A protein surface rich in arginine and lysine poses two chemical problems at once. Its positive charges need partners if they are to give up water, and the long hydrocarbon stems that carry them need something to pack against. The site considered here is such a surface, formed by helices and a connecting loop in a transcription factor from Betaproteobacteria.

The target sequence is MTSPLPFEAEAAAQAWGRRVAIARKTRRWTLRDLAAKAGIGPNTAVQVERGDPQVGLGNWLRVFWALDLLDEFSRASRLSGDSVDAELLAERLPQRVRR

The starting antibody Fv, made up of VH and VL, is VH: QVQLVQSGAEVQKPGASVKVSCKASGYDFDWSEINWVRQATGQGLEWMGWMFSYNGNPGYAQKFQGRVTLTRNTSISTAYMELTSLRSEDTAVYYCATYDDESLEGIDPFVYWGQGTLVTVSS VL: DIQLTQSPSSLSASVGDSVTITCRASQGISYYLAWYQQRPGKVPEVLIYAIDSLLSGVPSRFSGSGSGTDFTLTISSLQPEDVATYYCQKSNRDTSTFGQGTRLEIK

The predicted pose of the binder on its target:
């Protein structure tokens, strides 16, 4: 049993869930279509779109990959390109996942 | 209570255009997908297309591709259907419709319907 | 494009009868089938979605069945208020299509 998330973290999860839902609806995919394309269960797809933090990171990444959102997710994690810390961290990040 | 209220009846000449409005209330219009269906007198229901209110992205039945345009104005929760190059065969009642909640299985029956707008095309 | 063909186009039956309306799809539509009732002068109303799921408030005398390309709406104890035209619909989000309708009358 995990502790409740801070309010701002819950809000961020809900925002990503909404972003997923918008991308899916724009493609005219059903929730079942998303689940099949991402290789997850239909209920997991529902939980992702609701911003459920109990959904594991791997399943979130599968959904981002299926909707071609991995670039957005990777860019959201970047630090400023002008800082020394950002340059060092960027050199150590894994390469963009391709499927 | 979800309501879809459509603009009033129209009379048009062949070759003209018509634009029917559908004002929504009682739910989150921006999240909705508005469908348009028509019915000529004594005839069956004919799906024309749909539009996602959030970004305006539409989809059209093949029969109407090129003649129908679906749009919206989110600030007043209103969807629009415009049909161009009207013919007498376009005389029909035009409905907007939407579903209640998205089902897990992706089956989205049209639970809410506008009252219909009669469009008459006559020479 | 998927086409839905209903049979019969019209039928006449007595109060209390069991009636059956069929809907055949030109290709498989999985479980994306809904049934609508349109009473004279009214807007269409959903009866059944997902082949056999009754919408809340729909009388239990309505039932749906079928799979693949062949689907059935059954009214097991016809009532006077069931005079209507009935439509099947492929109702997934990709595209939508209605059957041509079945007109039901009480004799």
């Amino acid at each position: 049993m995990t502790s409740p998330l801070p309010f701002e973290a819950e809000a961020a999860a809900q925002a990503w869930g909404r972003r997923v839902a918008i991308a899916r609806k724009t493609r005219r995919w059903t929730l079942r279509d998303l689940a099949a394309k991402a290789g997850i269960g239909p209920n997991t797809a529902v939980q992702v779109e609701r911003g459920d933090p109990q959904v594991g990171l791997g399943n979130w990444l599968r959904v981002f990959w299926a909707l071609d959102l991995l670039d957005e997710f990777s860019r959201a994690s970047r630090l400023s390109g002008d800082s020394v810390d950002a340059e060092l961290l960027a050199e150590r990040l894994p390469q963009r996942v391709r499927r | 209570q979800v309501q879809l209220v459509q603009s009033g009846a129209e009379v048009q000449k062949p070759g003209a255009s018509v634009k029917v409005s559908c004002k929504a209330s009682g739910y989150d219009f921006d999240w909705s997908e508005i469908n348009w269906v028509r019915q000529a007198t004594g005839q069956g229901l004919e799906w024309m297309g749909w539009m996602f209110s959030y970004n305006g992205n539409p989809g059209y039945a093949q029969k109407f591709q090129g003649r129908v345009t679906l749009t919206r104005n989110t600030s007043i929760s209103t969807a629009y259907m415009e049909l161009t190059s009207l013919r007498s065969e376009d005389t029909a009642v035009y409905y907007c419709a939407t579903y209640d909640d998205e089902s897990l299985e992706g089956i989205d029956p049209f639970v809410y319907w506008g009252q219909g707008t009669l469009v008459t095309v006559s020479s | 494009d998927i086409q839905l063909t209903q049979s019969p186009s019209s039928l006449s039956a007595s109060v209390g009868d069991s009636v059956t309306i069929t809907c055949r799809a030109s290709q498989g539509i999985s479980y994306y089938l809904a049934w609508y009732q349109q009473r004279p002068g009214k807007v269409p109303e959903v009866l059944i979605y997902a082949i056999d799921s009754l919408l809340s408030g729909v009388p239990s005398r309505f039932s749906g069945s079928g799979s693949g390309t062949d689907f059935t709406l059954t009214i097991s104890s016809l009532q006077p208020e069931d005079v209507a035209t009935y439509y099947c619909q492929k109702s997934n989000r990709d595209t939508s299509t209605f059957g041509q309708g079945t007109r039901l009358e009480i004799k």

Residues are numbered sequentially along each chain. All binding outcomes here are judged from computed interfaces, and neither they nor the structures are measured. The starting design, which the model cannot place on the target with confidence, serves as the current lead until a variant surpasses it.

The first variant pairs VH G106E in CDR-H3 with VL R93S in CDR-L3, and its predicted affinity is lower. Both substitutions make the antibody more negative, which might seem to suit a basic site. Neither design has a dependable pose, however, so the loss cannot be traced to a contact or to either substitution.

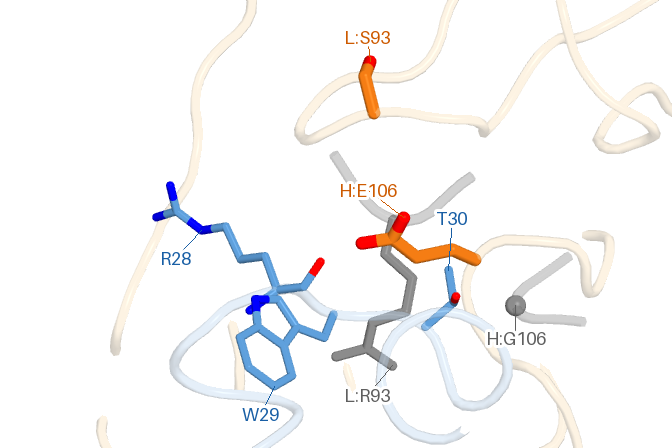
VL R93S and VH G106E are superposed near target R28, W29 and T30, with old side chains gray, new ones orange and target residues blue. In every panel, a dashed line is a polar contact in that particular model; the text goes by what most predictions agree on, which may be fewer bonds.

VH L104I, in CDR-H3, gives a poorer predicted binder. Isoleucine keeps the size of leucine but branches closer to the backbone. With the binding mode still uncertain, no contact explains the difference.

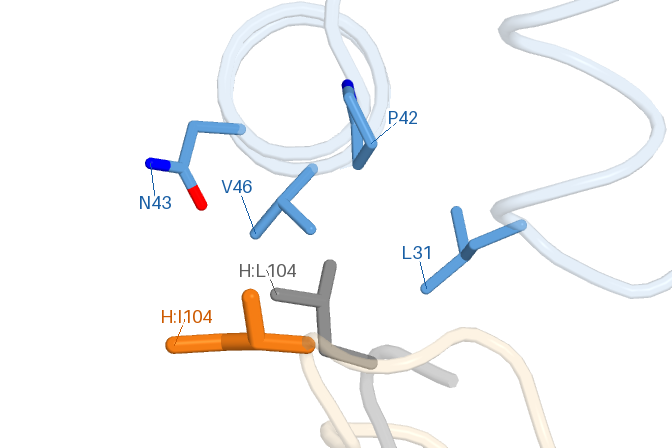
VH L104I is shown with target L31, P42, N43 and V46.

In CDR-H2, VH P58T is predicted to diminish binding. Threonine frees the backbone from the proline ring and adds a hydroxyl, but the model again finds no reliable placement.

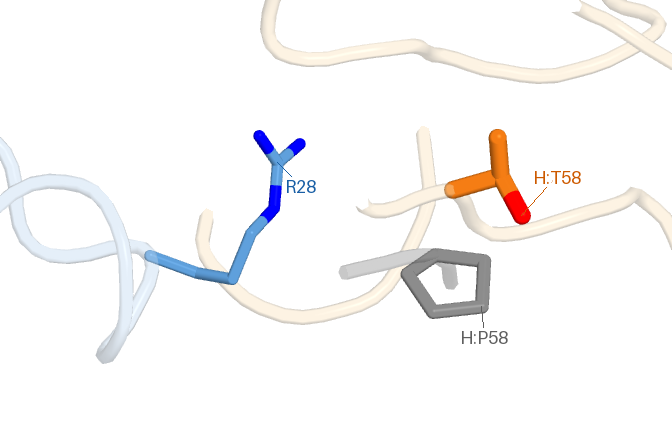
VH P58T is shown with target R28.

With VH S103L, the modelled interface deteriorates. A small polar residue in CDR-H3 becomes larger and hydrophobic, and the pose remains too doubtful to suggest a cause. The starting design is still the current lead.

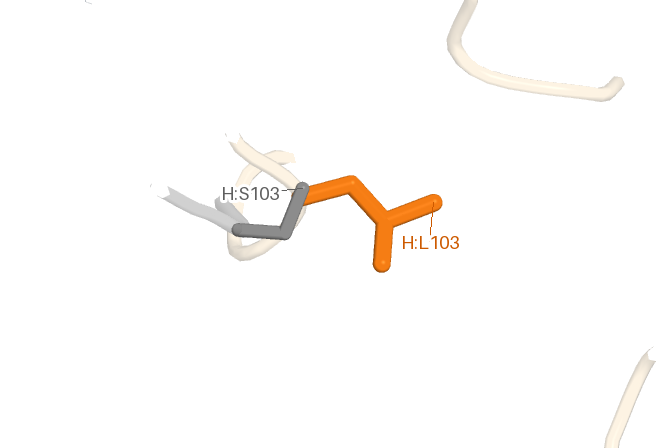
VH S103L is shown, with no target residue close enough to draw.

VH N57S, in CDR-H2, is predicted to boost binding. A credible pose now emerges, in which the serine just grazes target T26. So light a contact hardly explains the gain, although the shorter side chain may let the loop settle more easily. This variant becomes the current lead.

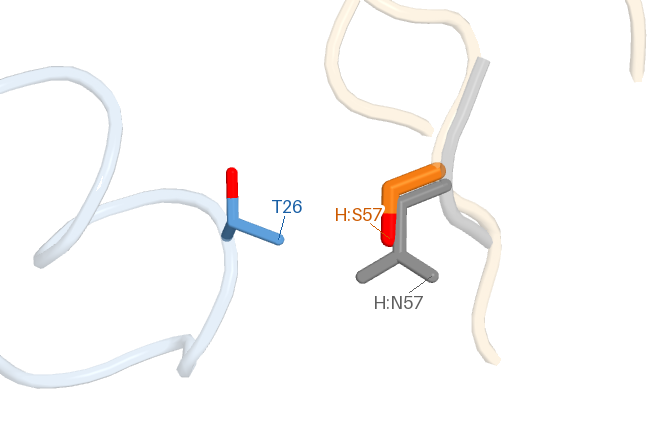
VH N57S is shown with target T26.

The next variant combines VH E33D, VH G106A and VL S91A, and its predicted affinity is higher. In CDR-H1, the glutamate at position 33 forms a salt bridge with target K25, whereas the shorter aspartate pairs with target R28. Glycine at position 106 only brushes target T30, while alanine packs against target R32. VL position 91 makes no lasting contact in either form.

The pose also shifts. VH W31 gives up packing on target A21 and K25 but gains a backbone hydrogen bond to K25, and VH N55 loses its hydrogen bond to target T26. VH D101 takes over the salt bridge to target K25, and VH L104 comes to rest on target R50. Two basic residues thus have acidic partners, a plausible benefit, though this comparison cannot apportion credit. All three substitutions are carried forward.

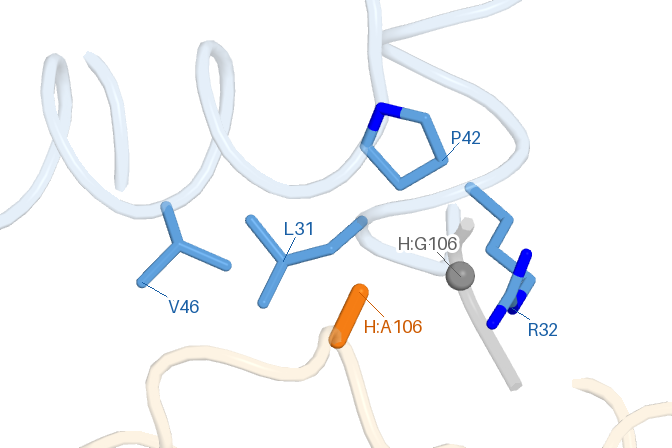
VH G106A is superposed near target L31, R32, P42 and V46.

The reversion VH A106G is predicted to be severely damaging. The methyl group that packs on target R32 is gone, and no reliable pose remains. This isolates alanine as important in the current lead, probably because it fills a small space, restrains a flexible loop, or both.

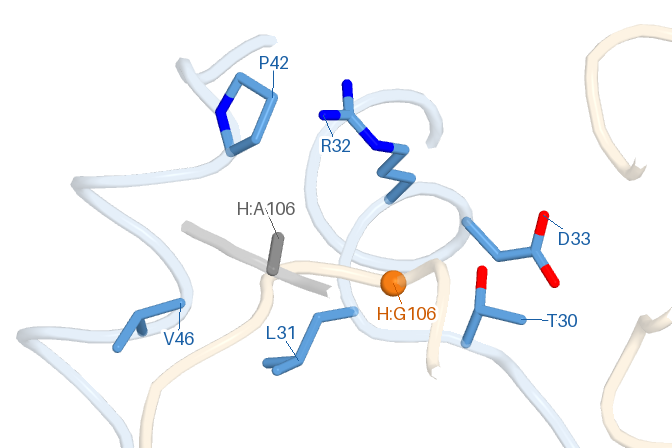
VH A106G is overlaid beside target T30, L31, R32 and D33.

VH F52L, in CDR-H2, is predicted to be tolerated, with little change in affinity. Leucine packs against target K25 as phenylalanine does, which suggests that the lysine stem needs a nonpolar neighbour but not necessarily a ring. The current lead keeps phenylalanine.

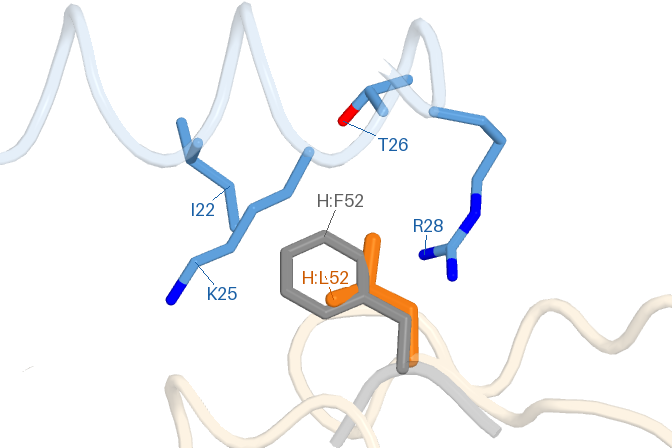
VH F52L is shown with target I22, K25, T26 and R28.

VH A106F yields a much poorer predicted binder. Alanine fits against target R32, but with phenylalanine the model no longer settles on a binding mode. The likely reading is that the space accepts a methyl group and is too tight for a ring. Alanine stays.

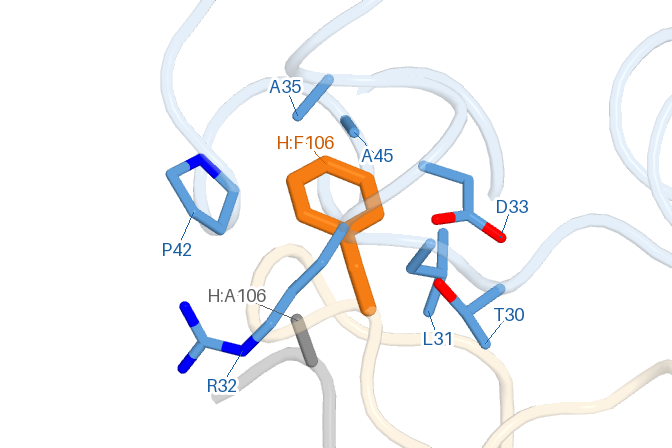
VH A106F is overlaid beside target L31, R32, P42 and A45.

When VH W31E and VH E102D are made together, the modelled interface improves. Tryptophan at position 31 packs on target R18 and I22; glutamate retains the I22 contact and the backbone hydrogen bond to target K25. In CDR-H3, the glutamate at position 102 scarcely reaches target R50, whereas with aspartate a backbone hydrogen bond to it forms. That bond may help, as may the extra negative charge near a basic helix, but the effects are not separated. Both substitutions enter the current lead.

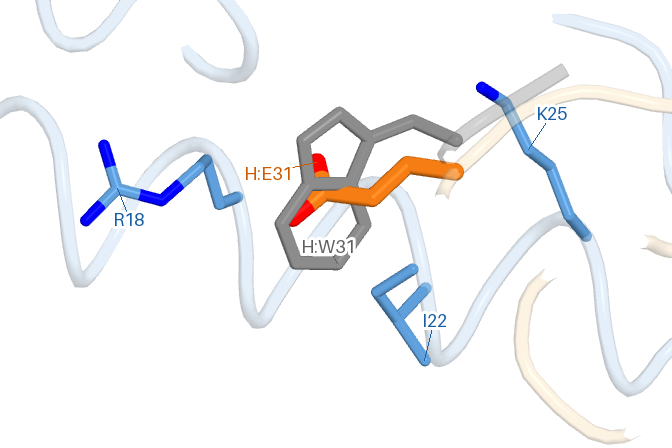
VH W31E is shown with target R18, I22 and K25.

VH F52Y is predicted to diminish binding sharply. Phenylalanine packs on target K25, and adding a single hydroxyl leaves the pose unresolved. Since leucine is tolerated here, the hydroxyl probably either crowds the target or is buried without a partner. The substitution is discarded.

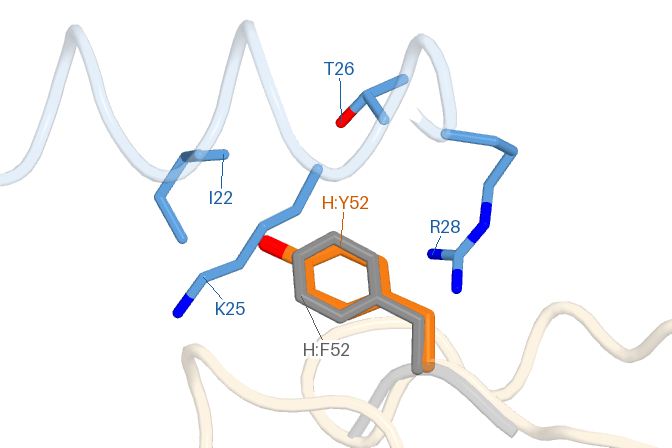
VH F52Y is overlaid beside target I22, K25, T26 and R28.

VH P109G is predicted to be advantageous and joins the current lead. Neither residue touches the target consistently, so direct contacts offer no explanation. Glycine may allow CDR-H3 a backbone shape that presents its neighbours better.

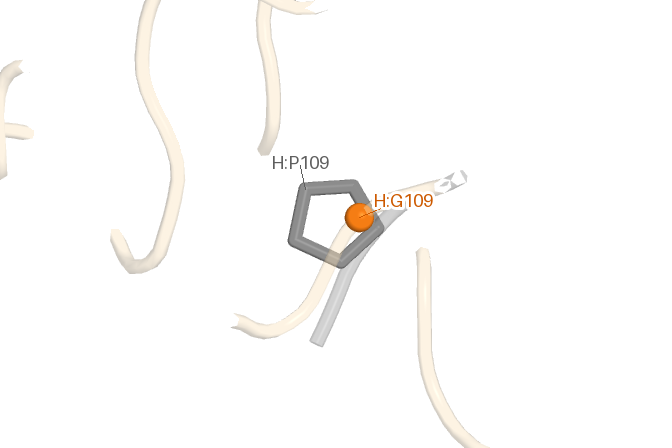
VH P109G is shown, with no target residue near enough to include.

Combining VH L104E with VL S53N leaves predicted affinity essentially unchanged. The packing of leucine on target R50 gives way to glancing contacts of glutamate with target N43, V46 and R50, with no salt bridge. In CDR-L2, serine and asparagine both merely skim target R32, while VH A106 gains packing against that arginine. Small gains and losses may cancel, and the current lead is retained.

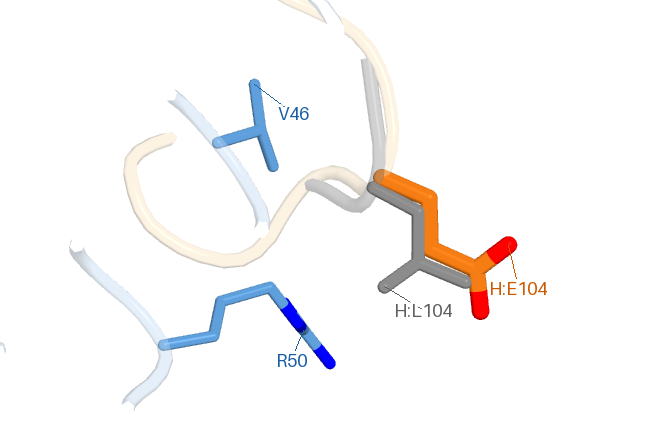
VH L104E is shown with target V46 and R50.

With VH W50E, in CDR-H2, predicted affinity is far lower. Tryptophan packs against target R28, and the glutamate variant has no trustworthy pose. A broad aromatic face suits the flat guanidinium group and stem of arginine, and a second acid, with VH D33 already paired to R28, apparently cannot replace it. Tryptophan is kept.

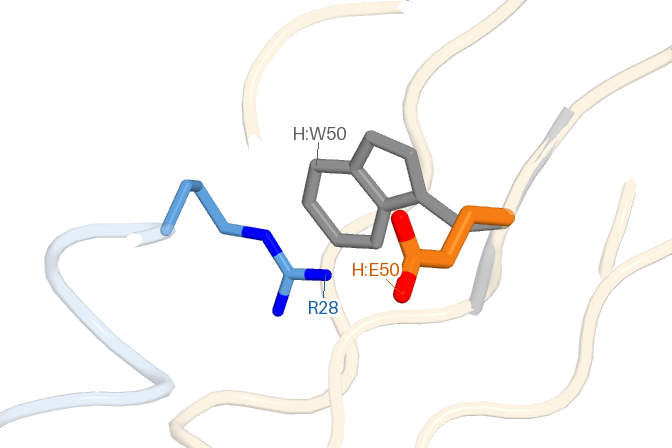
VH W50E is overlaid beside target R28.

The set VH Y54V, VH S103K and VH D108V is predicted to be highly damaging, and the model loses the pose. In the current lead, VH Y54 packs on target I22, VH S103 lightly touches target V46 and R50, and VH D108 packs on target T30 while forming a salt bridge with target R32. The variant shrinks a packing residue, puts a positive charge near an arginine and removes an acidic partner. Any of these could contribute, and none is adopted.

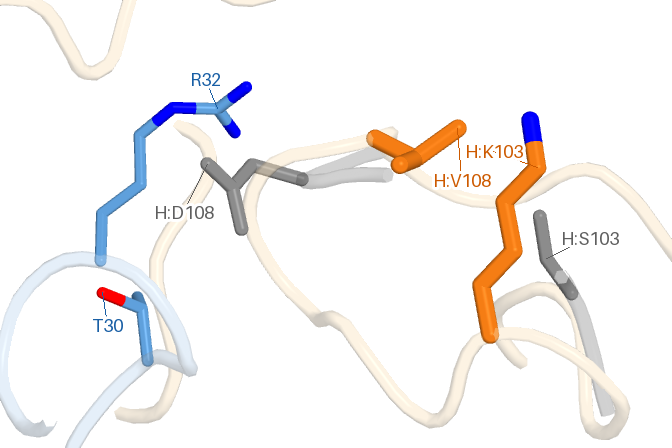
VH D108V and VH S103K are overlaid, with target T30 and R32 drawn.

The best design overall carries VH W31E, E33D, N57S, E102D, G106A and P109G, together with VL S91A. It is a far better predicted binder than the start, and its interface is modelled with confidence.

Its sequence is VH: QVQLVQSGAEVQKPGASVKVSCKASGYDFDESDINWVRQATGQGLEWMGWMFSYNGSPGYAQKFQGRVTLTRNTSISTAYMELTSLRSEDTAVYYCATYDDDSLEAIDGFVYWGQGTLVTVSS VL: DIQLTQSPSSLSASVGDSVTITCRASQGISYYLAWYQQRPGKVPEVLIYAIDSLLSGVPSRFSGSGSGTDFTLTISSLQPEDVATYYCQKANRDTSTFGQGTRLEIK

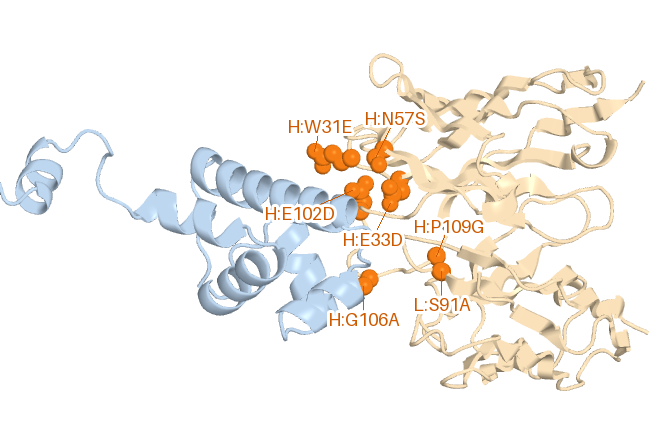
The final complex has the target in pale blue, the binder in pale orange and the side chains that differ from the start as orange spheres.

The predictions favor a binder that gives the central basic residues both an acidic partner and a packing surface. Target K25 pairs with VH D101 and lies against VH F52, target R28 pairs with VH D33 and lies against VH W50, and target R32 pairs with VH D108 while VL Y31, Y49 and A50 pack around it. VH A106 touches target L31 and makes a backbone hydrogen bond to R32. At the edges, VH E31 and Y54 cover target I22, and VH D102 and L104 meet target R50. VL Y31 and Y32 hydrogen-bond to target D33, and VL R93 packs along target R28 to T30 despite the like charges of target R24 and K25 nearby. Many of these contacts are not tested individually.

The clearest predicted preferences are in VH: alanine at 106, a broad aromatic at 50 and a nonpolar side chain without a hydroxyl at 52, with serine at 57 and glycine at 109 probably helping indirectly. The predictions argue against glycine or a bulky ring at 106, tyrosine at 52, and trading the aromatic packing at 50 for more negative charge.